User: The target is the HicA protein from the Terrabacteria group.

Target sequence: MQAIPLKAAKSGNFQMANGLNSKQRRTLKAIYANPVRSDIVWTDVESLFVALGATVSQGRGSRVRVLLNGVKAVFHEPHPEKEVCKDAVKSVREFLENAGVAPMSE

Starting nanobody sequence: QVQLVESGGGLVQAGGSLRLSCAASGFTFGDHNLAWFRRAPGKEREFVAAIVWGSGRTFYTDSVKGRFTISRDHAKNTVSLQMNSLRPEDTAVYYCATGEYGIGYAYWGQGTRVTVSA

Structure prediction before any mutation:
């Protein structure tokens, strides 16, 4: 089951990048990078989600349910691989966009 | 409404231990994250550790893995951070934070100061 946004979060004036550590900032930058990267580690994505304040819970099988700013998504944890496939990175990016997370600060 | 109160900060020698506590009130628990962040002098606030309330799953920044332990107490509605093998670079104000149902970290405590002397 692919990610299904519950709804677009209302205009979030909540800036999530405040409070990320260096590794989490690099992970966020990597998720938004073009071309889409294939070397992003799932546990780093989870750590980023939690640091942003997302609720992360285990679903059936490899499913990981994530909720941030009213936006819900379900991802499949890669196994036995550590890295997130390119299609899943695109889904993570779309989820973060819908949840109002800026790709990087200027 | 939602209130978070940190306690347990203080002055400790390097290698020592402290236990921080965060008492939360005014919200319904579920899959909410409760987290500790810290702000060192002259630095930006950064993530330290989090626990998912319902499942008990924990997350740690790399620099504290093996030294810090986050835990929860459902009966007391509290989250604790046991800090062992403290180093001078752990010196910071430590903040407890949580969100309201799927909203990022919207609620923050006032912080508790931890000073680790060499």
């Amino acid at each position: 089951m692919q990610a299904i946004p519950l709804k677009a979060a209302k205009s979030g004036n909540f800036q999530m990048a405040n409070g990320l550590n260096s590794k989490q900032r690099r992970t966020l930058k990597a998720i938004y990078a073009n071309p889409v990267r294939s070397d992003i580690v799932w546990t780093d994505v989870e750590s980023l989600f939690v640091a942003l304040g997302a609720t992360v819970s285990q679903g059936r099988g490899s499913r990981v349910r994530v909720l941030l700013n009213g936006v819900k998504a379900v991802f499949h944890e890669p196994h036995p691989e550590k890295e997130v496939c390119k299609d899943a990175v695109k889904s993570v990016r779309e989820f973060l966009e819908n949840a109002g997370v800026a790709p990087m600060s200027e | 409404q939602v209130q978070l109160v940190e306690s347990g900060g203080g002055l400790v020698q390097a290698g020592g231990s402290l236990r921080l506590s965060c008492a939360a009130s005014g919200f319904t628990f579920g899959d909410h994250n409760l987290a500790w962040f810290r702000r060192a002098p002259g630095k930006e606030r950064e993530f330290v550790a989090a626990i998912v309330w319902g499942s008990g799953r924990t997350f740690y920044t790399d620099s504290v893995k093996g030294r810090f332990t986050i835990s929860r107490d459902h009966a007391k509605n509290t989250v604790s951070l046991q800090m062992n093998s403290l180093r001078p670079e752990d010196t910071a104000v430590y903040y407890c934070a949580t969100g309201e149902y799927g909203i990022g970290y919207a609620y923050w405590g006032q912080g508790t100061r931890v000073t680790v002397s060499a």

Model: All structures and binding changes here are computed predictions, not laboratory measurements.

User: Numbering each chain sequentially, should p.Gly104Met in the binder's CDR3 be considered a gain-of-binding variant?

Model: No, it is predicted to lose binding heavily. The Gly104 backbone hydrogen-bonds to target Asn69, whereas with methionine the binder cannot be placed reliably. There may be no room for a long side chain, and glycine stays.

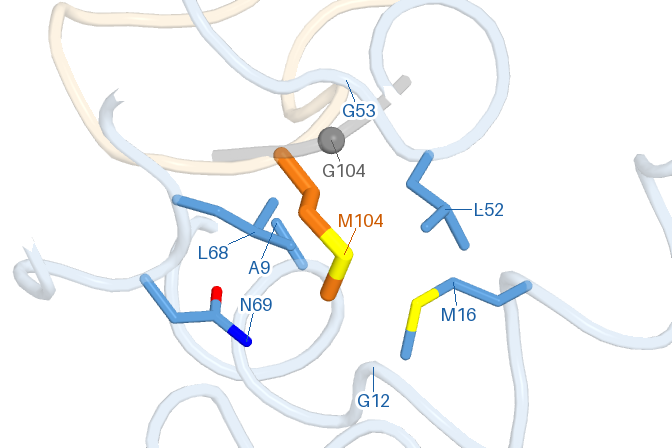
Binder p.Gly104Met near target Leu52, Gly53 and Asn69, with the old side chain gray, the new one orange and target residues blue. Throughout, dashed lines are the polar contacts of just the one model drawn; the text follows the consensus of the predictions, so the two can differ.

User: Imagine a candidate differing only by p.Gly99Ser in CDR3. How does its affinity compare?

Model: Predicted affinity is higher. Gly99 has no stable contact, while serine rests against target Gly53, apparently outweighing the lost packing of binder Tyr101 on target Leu67. This candidate becomes the parent sequence, the basis for further comparison.

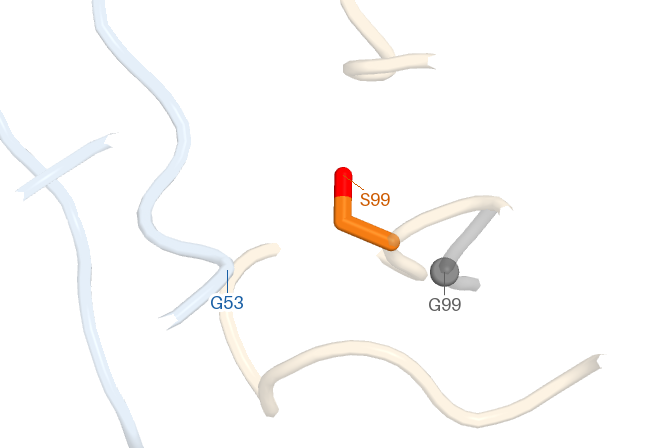
Binder p.Gly99Ser with target Gly53.

User: How does p.Val52Ile in CDR2 affect the thermodynamic favourability of binding?

Model: It goes up in the prediction, and Ile52 joins the parent sequence. Both residues only graze target Val56. The larger isoleucine may suit that hydrophobic neighbour, though the contacts show no clear difference.

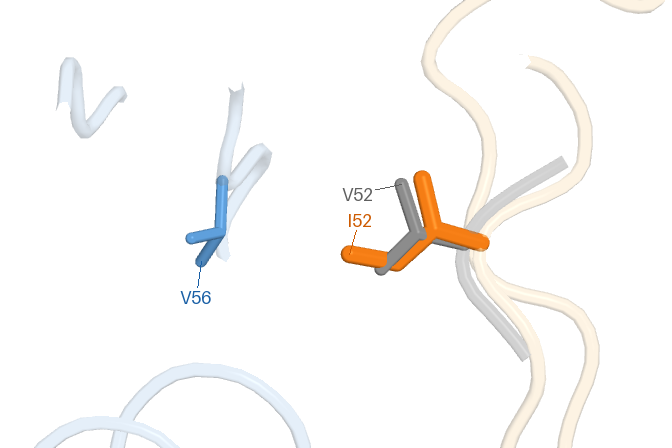
Binder p.Val52Ile with target Val56.

User: Is p.Phe27Asp in CDR1 a gain-of-binding substitution?

Model: No, it is predicted to be neutral. Neither the ring nor the acid steadily engages the target, which probably explains the tolerance. The parent sequence keeps Phe27.

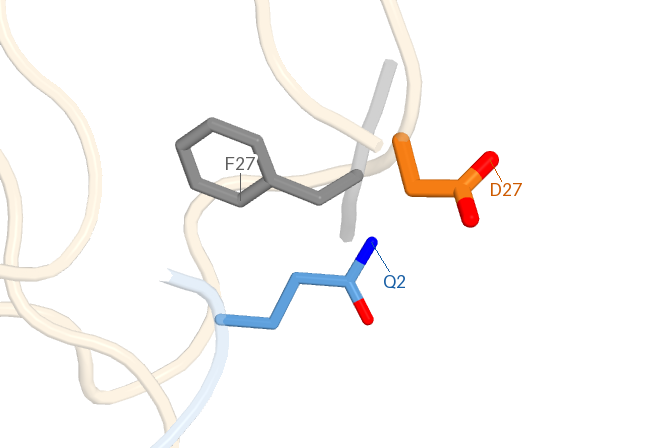
Binder p.Phe27Asp with target Gln2.

User: How does a candidate with p.Tyr101Val in CDR3 compare in affinity?

Model: Predicted affinity is comparable, so Tyr101 stays. Either residue merely brushes target Thr55 and Leu67. The binder repositions and its Gly102 gains a backbone hydrogen bond with target Gly70, without evident benefit.

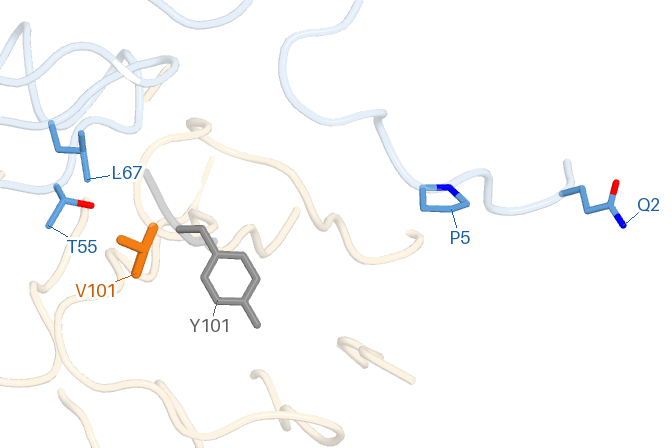
Binder p.Tyr101Val with target Thr55 and Leu67.

User: What does p.Phe59Asn in CDR2 do to the favourability of binding?

Model: It falls sharply in the prediction, and Phe59 stays. The ring lies against Glu46, Ser47 and Val50 on a target helix, while asparagine yields no dependable binding arrangement. A small polar amide probably cannot replace that broad nonpolar face.

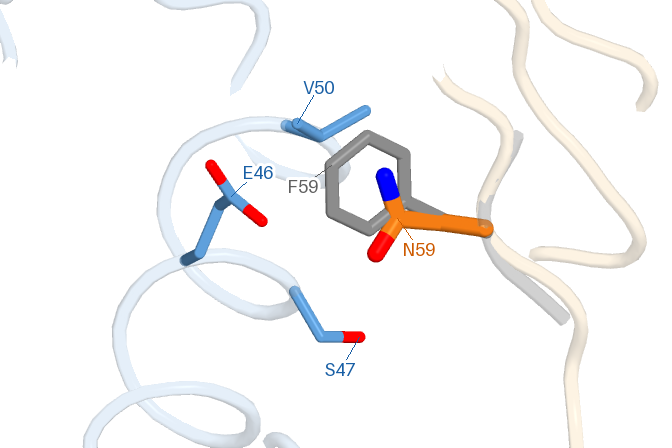
Binder p.Phe59Asn with target Glu46, Ser47 and Val50.

User: Does p.Gly104Ser in CDR3 count as a gain of binding?

Model: No, a large loss is predicted. In the current parent sequence, Gly104 hydrogen-bonds backbone to backbone with target Gly53. Serine bonds to the target's Leu52 backbone instead, and the binder moves. Together with methionine, this suggests that the loop needs glycine's compactness or flexibility here.

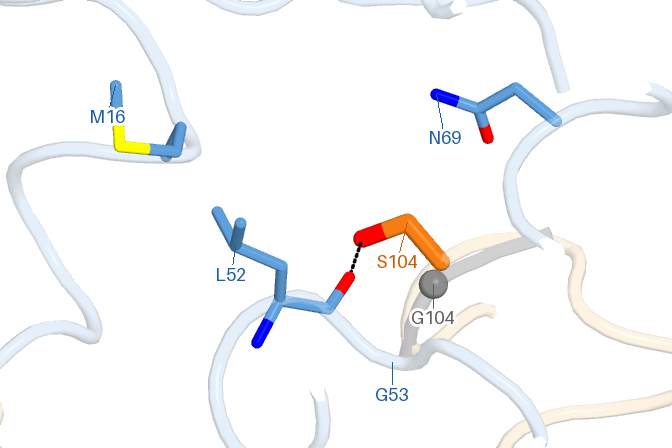
Binder p.Gly104Ser with target Leu52, Gly53 and Asn69.

User: Suppose the only substitution is p.Tyr101Phe in CDR3. How does affinity compare?

Model: It is predicted to be roughly unchanged. Both rings skim target Thr55 and Leu67, so the hydroxyl seems dispensable in this background. The substitution is not carried forward.

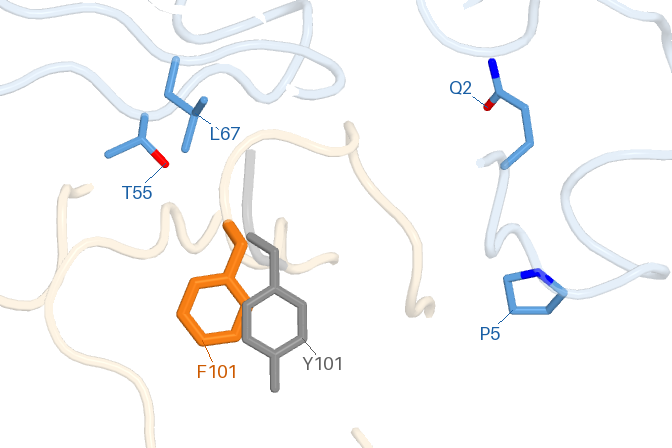
Binder p.Tyr101Phe with target Thr55 and Leu67.

User: How is the favourability of binding affected by p.Tyr105Ser in CDR3?

Model: It is computed to go down, so Tyr105 stays. Tyrosine hydrogen-bonds to the target's Val50 backbone and covers Ala51, Leu52 and Gly53, whereas serine, probably too short, holds no lasting contact.

The binder resettles, bringing its Phe37 against target Ala51 and its Ala50 and Ile52 against target Val50. However, binder Asp62 loses its salt bridge to target Lys23, and binder Gly102 its backbone bond to target Asn69.

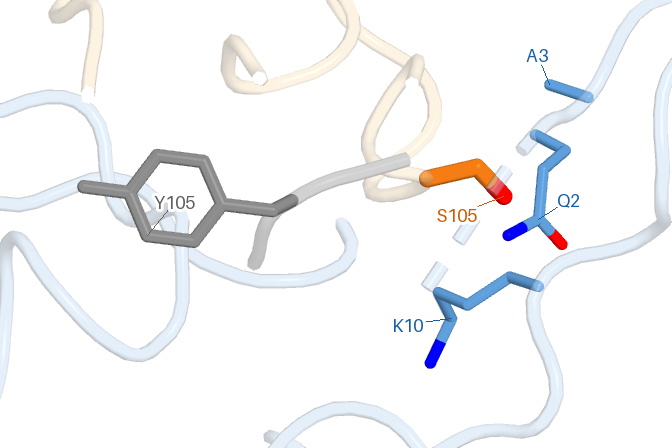
Binder p.Tyr105Ser with target Gln2, Ala3 and Lys10, the old binder overlaid on the new pose.

User: Should p.Tyr107Phe in CDR3 be considered a gain-of-binding variant?

Model: No, the predicted effect is neutral. Neither ring has a persistent target contact, so the hydroxyl probably adds little. Tyr107 is retained.

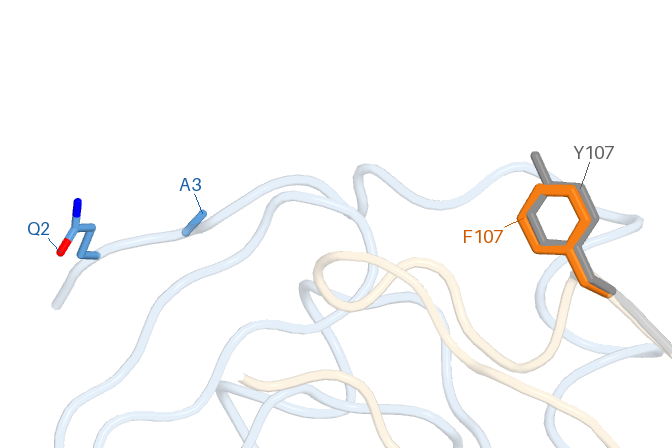
Binder p.Tyr107Phe with target Gln2 and Ala3.

User: Imagine the parent sequence with p.Glu100Asp in CDR3. Where does its affinity stand?

Model: Modelled affinity is about the same. The substitution shortens the side chain and preserves its charge, and neither acid engages the target consistently. Glu100 remains.

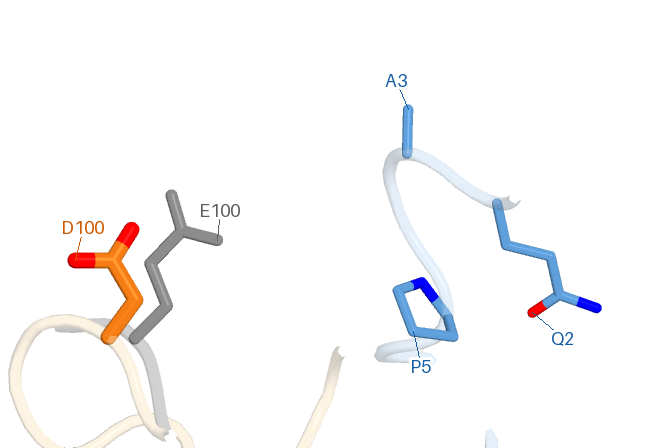
Binder p.Glu100Asp with target Gln2, Ala3 and Pro5.

User: Does p.Gly102Val in CDR3 make binding more or less favourable?

Model: Far less favourable, as modelled, so Gly102 stays. Its backbone hydrogen-bonds with that of target Asn69, while valine pairs with neighbouring Gly70 in an altered pose. The branched side chain may prevent the close approach that glycine allows.

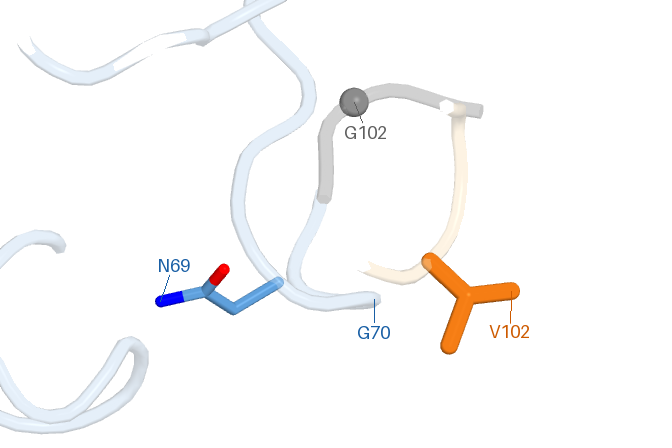
Binder p.Gly102Val with target Asn69 and Gly70, the old binder overlaid on the new pose.

User: Is p.His32Gly in CDR1 a gain-of-binding substitution?

Model: Yes, it is predicted to gain binding, and Gly32 enters the parent sequence. Neither residue holds a target contact, but the binder shifts and its Ser99 gains a hydrogen bond to the target's Gly53 backbone. The benefit seems indirect, perhaps because removing the ring lets the loops settle differently.

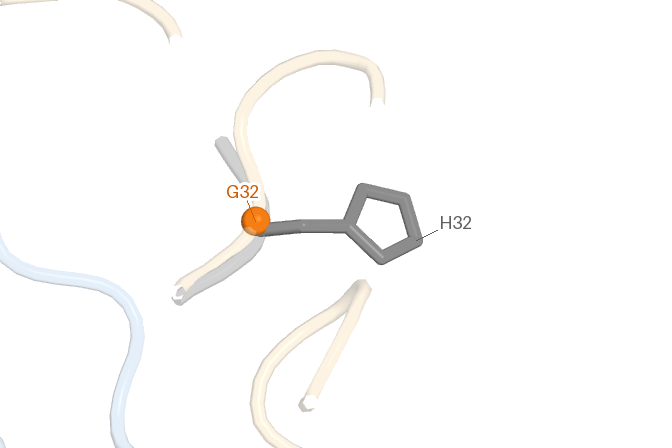
Binder p.His32Gly, with no target residue close enough to draw.

User: On this parent sequence, how does affinity compare with p.Tyr101Phe?

Model: Predicted affinity is lower, so Tyr101 stays. Its light contact with target Thr55 and Leu67 disappears with phenylalanine, the pose changes, and binder Gly102 loses a backbone hydrogen bond to target Thr55. The same substitution is neutral alongside binder His32, so its effect appears to depend on the background.

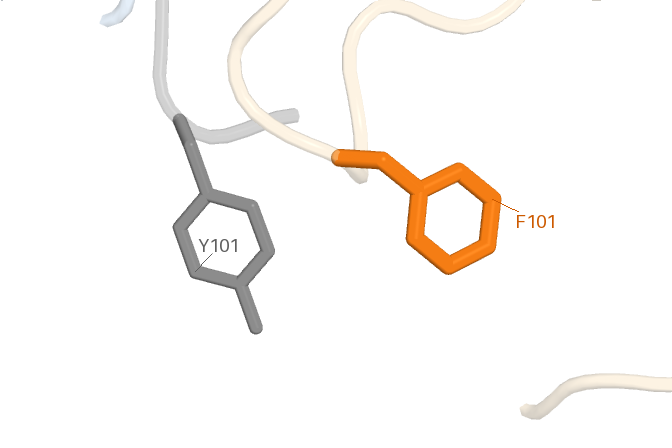
Binder p.Tyr101Phe, the old binder overlaid on the new pose, with no target residue close enough to draw.

User: How does p.Arg57Tyr in CDR2 affect the favourability of binding?

Model: It is predicted to drop. Arginine forms a salt bridge with target Glu46, while tyrosine leans on target Gln58 instead. That packing apparently cannot replace the charge pair, and Arg57 is kept.

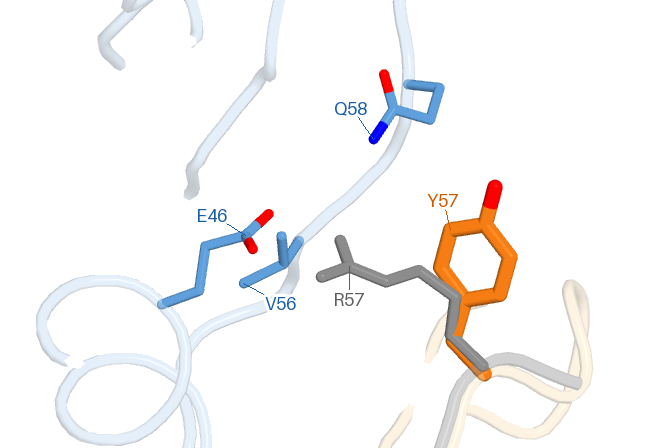
Binder p.Arg57Tyr with target Glu46, Val56 and Gln58.

User: Does the candidate with p.Phe59Glu in CDR2 gain binding?

Model: No, predicted binding is much weaker, and Phe59 remains. Glutamate still meets target Ser47 and Val50 but loses Glu46, plausibly through charge repulsion. As the binder moves, its Glu44 gains a salt bridge to target Arg25, but its Ile52 no longer packs against target Val56 and its Ser99 loses the bond to target Gly53. As with asparagine, a polar group seems a poor substitute for the ring.

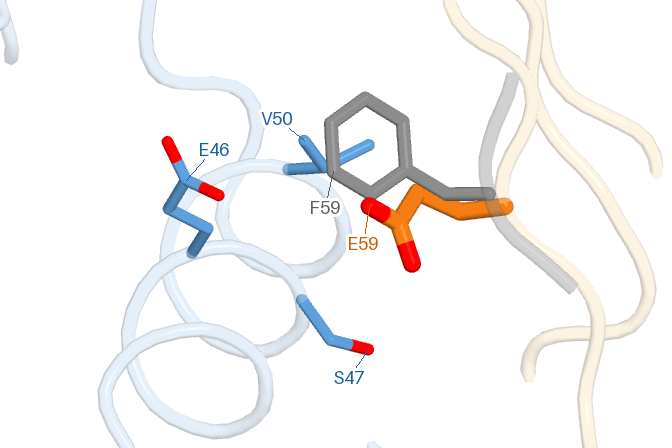
Binder p.Phe59Glu with target Glu46, Ser47 and Val50.

User: Picture a candidate differing only by p.Gly102Phe in CDR3. How does its affinity compare?

Model: Expected affinity is far lower. The glycine backbone hydrogen-bonds to target Thr55 and Asn69, whereas phenylalanine only grazes target Asn69 and Gly70 from a displaced pose. Like valine, it probably crowds the loop, so glycine stays.

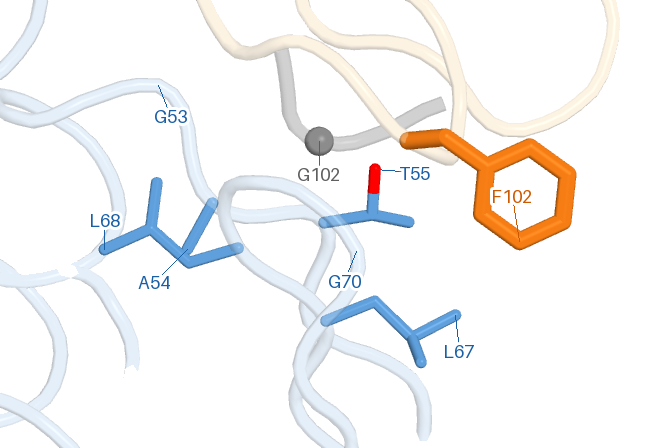
Binder p.Gly102Phe with target Thr55, Leu67 and Gly70.

User: How does the favourability of binding respond to p.Tyr101Ser in CDR3?

Model: It is essentially unaffected in the prediction, and the parent sequence stands. Serine, like tyrosine, lightly touches target Thr55 and Leu67, and binder Asp31 gains packing against that threonine. The contrast with phenylalanine could mean a hydroxyl helps in this background, but the contacts do not establish that.

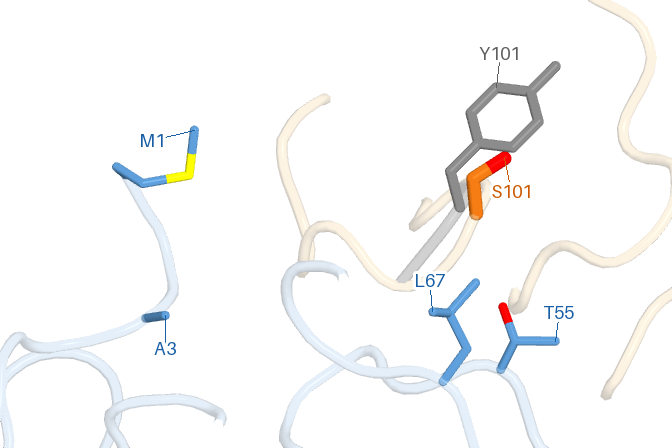
Binder p.Tyr101Ser with target Thr55 and Leu67.

User: Which candidate ranks best overall?

Model: The one combining p.His32Gly, p.Val52Ile and p.Gly99Ser. It is predicted to bind far better than the start, with a confidently modelled interface.

Final sequence: QVQLVESGGGLVQAGGSLRLSCAASGFTFGDGNLAWFRRAPGKEREFVAAIIWGSGRTFYTDSVKGRFTISRDHAKNTVSLQMNSLRPEDTAVYYCATSEYGIGYAYWGQGTRVTVSA

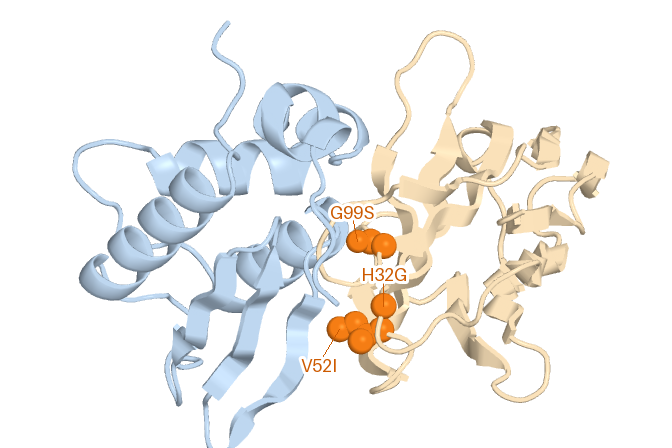
The whole final complex, with the target pale blue, the binder pale orange and side chains that differ from the start as orange spheres.

User: What does this target want from a binder?

Model: The predictions favour aromatic side chains at binder positions 59 and 105, covering the target from Glu46 to Gly53, and a positive Arg57 opposite target Glu46. They also favour a small hydrogen-bonding serine at 99, a hydrophobic isoleucine at 52 and, indirectly, glycine at 32.

The framework contributes too, although these positions are not varied. Binder Phe37 and Phe47 meet target Gly19, with Phe47 also against target Gln24 and Ala51. Binder Thr61 hydrogen-bonds to target Asn21, and binder Asp62 pairs with target Lys23. In CDR1, Asn33 bonds to the target's Ala54 backbone.

The predictions argue most strongly against replacing binder Gly102 or Gly104 and against polar residues at 59. They also disfavour shrinking Tyr105, removing the charge at 57, and combining Phe101 with Gly32. The substitutions at binder positions 27, 100 and 107 offer no predicted advantage.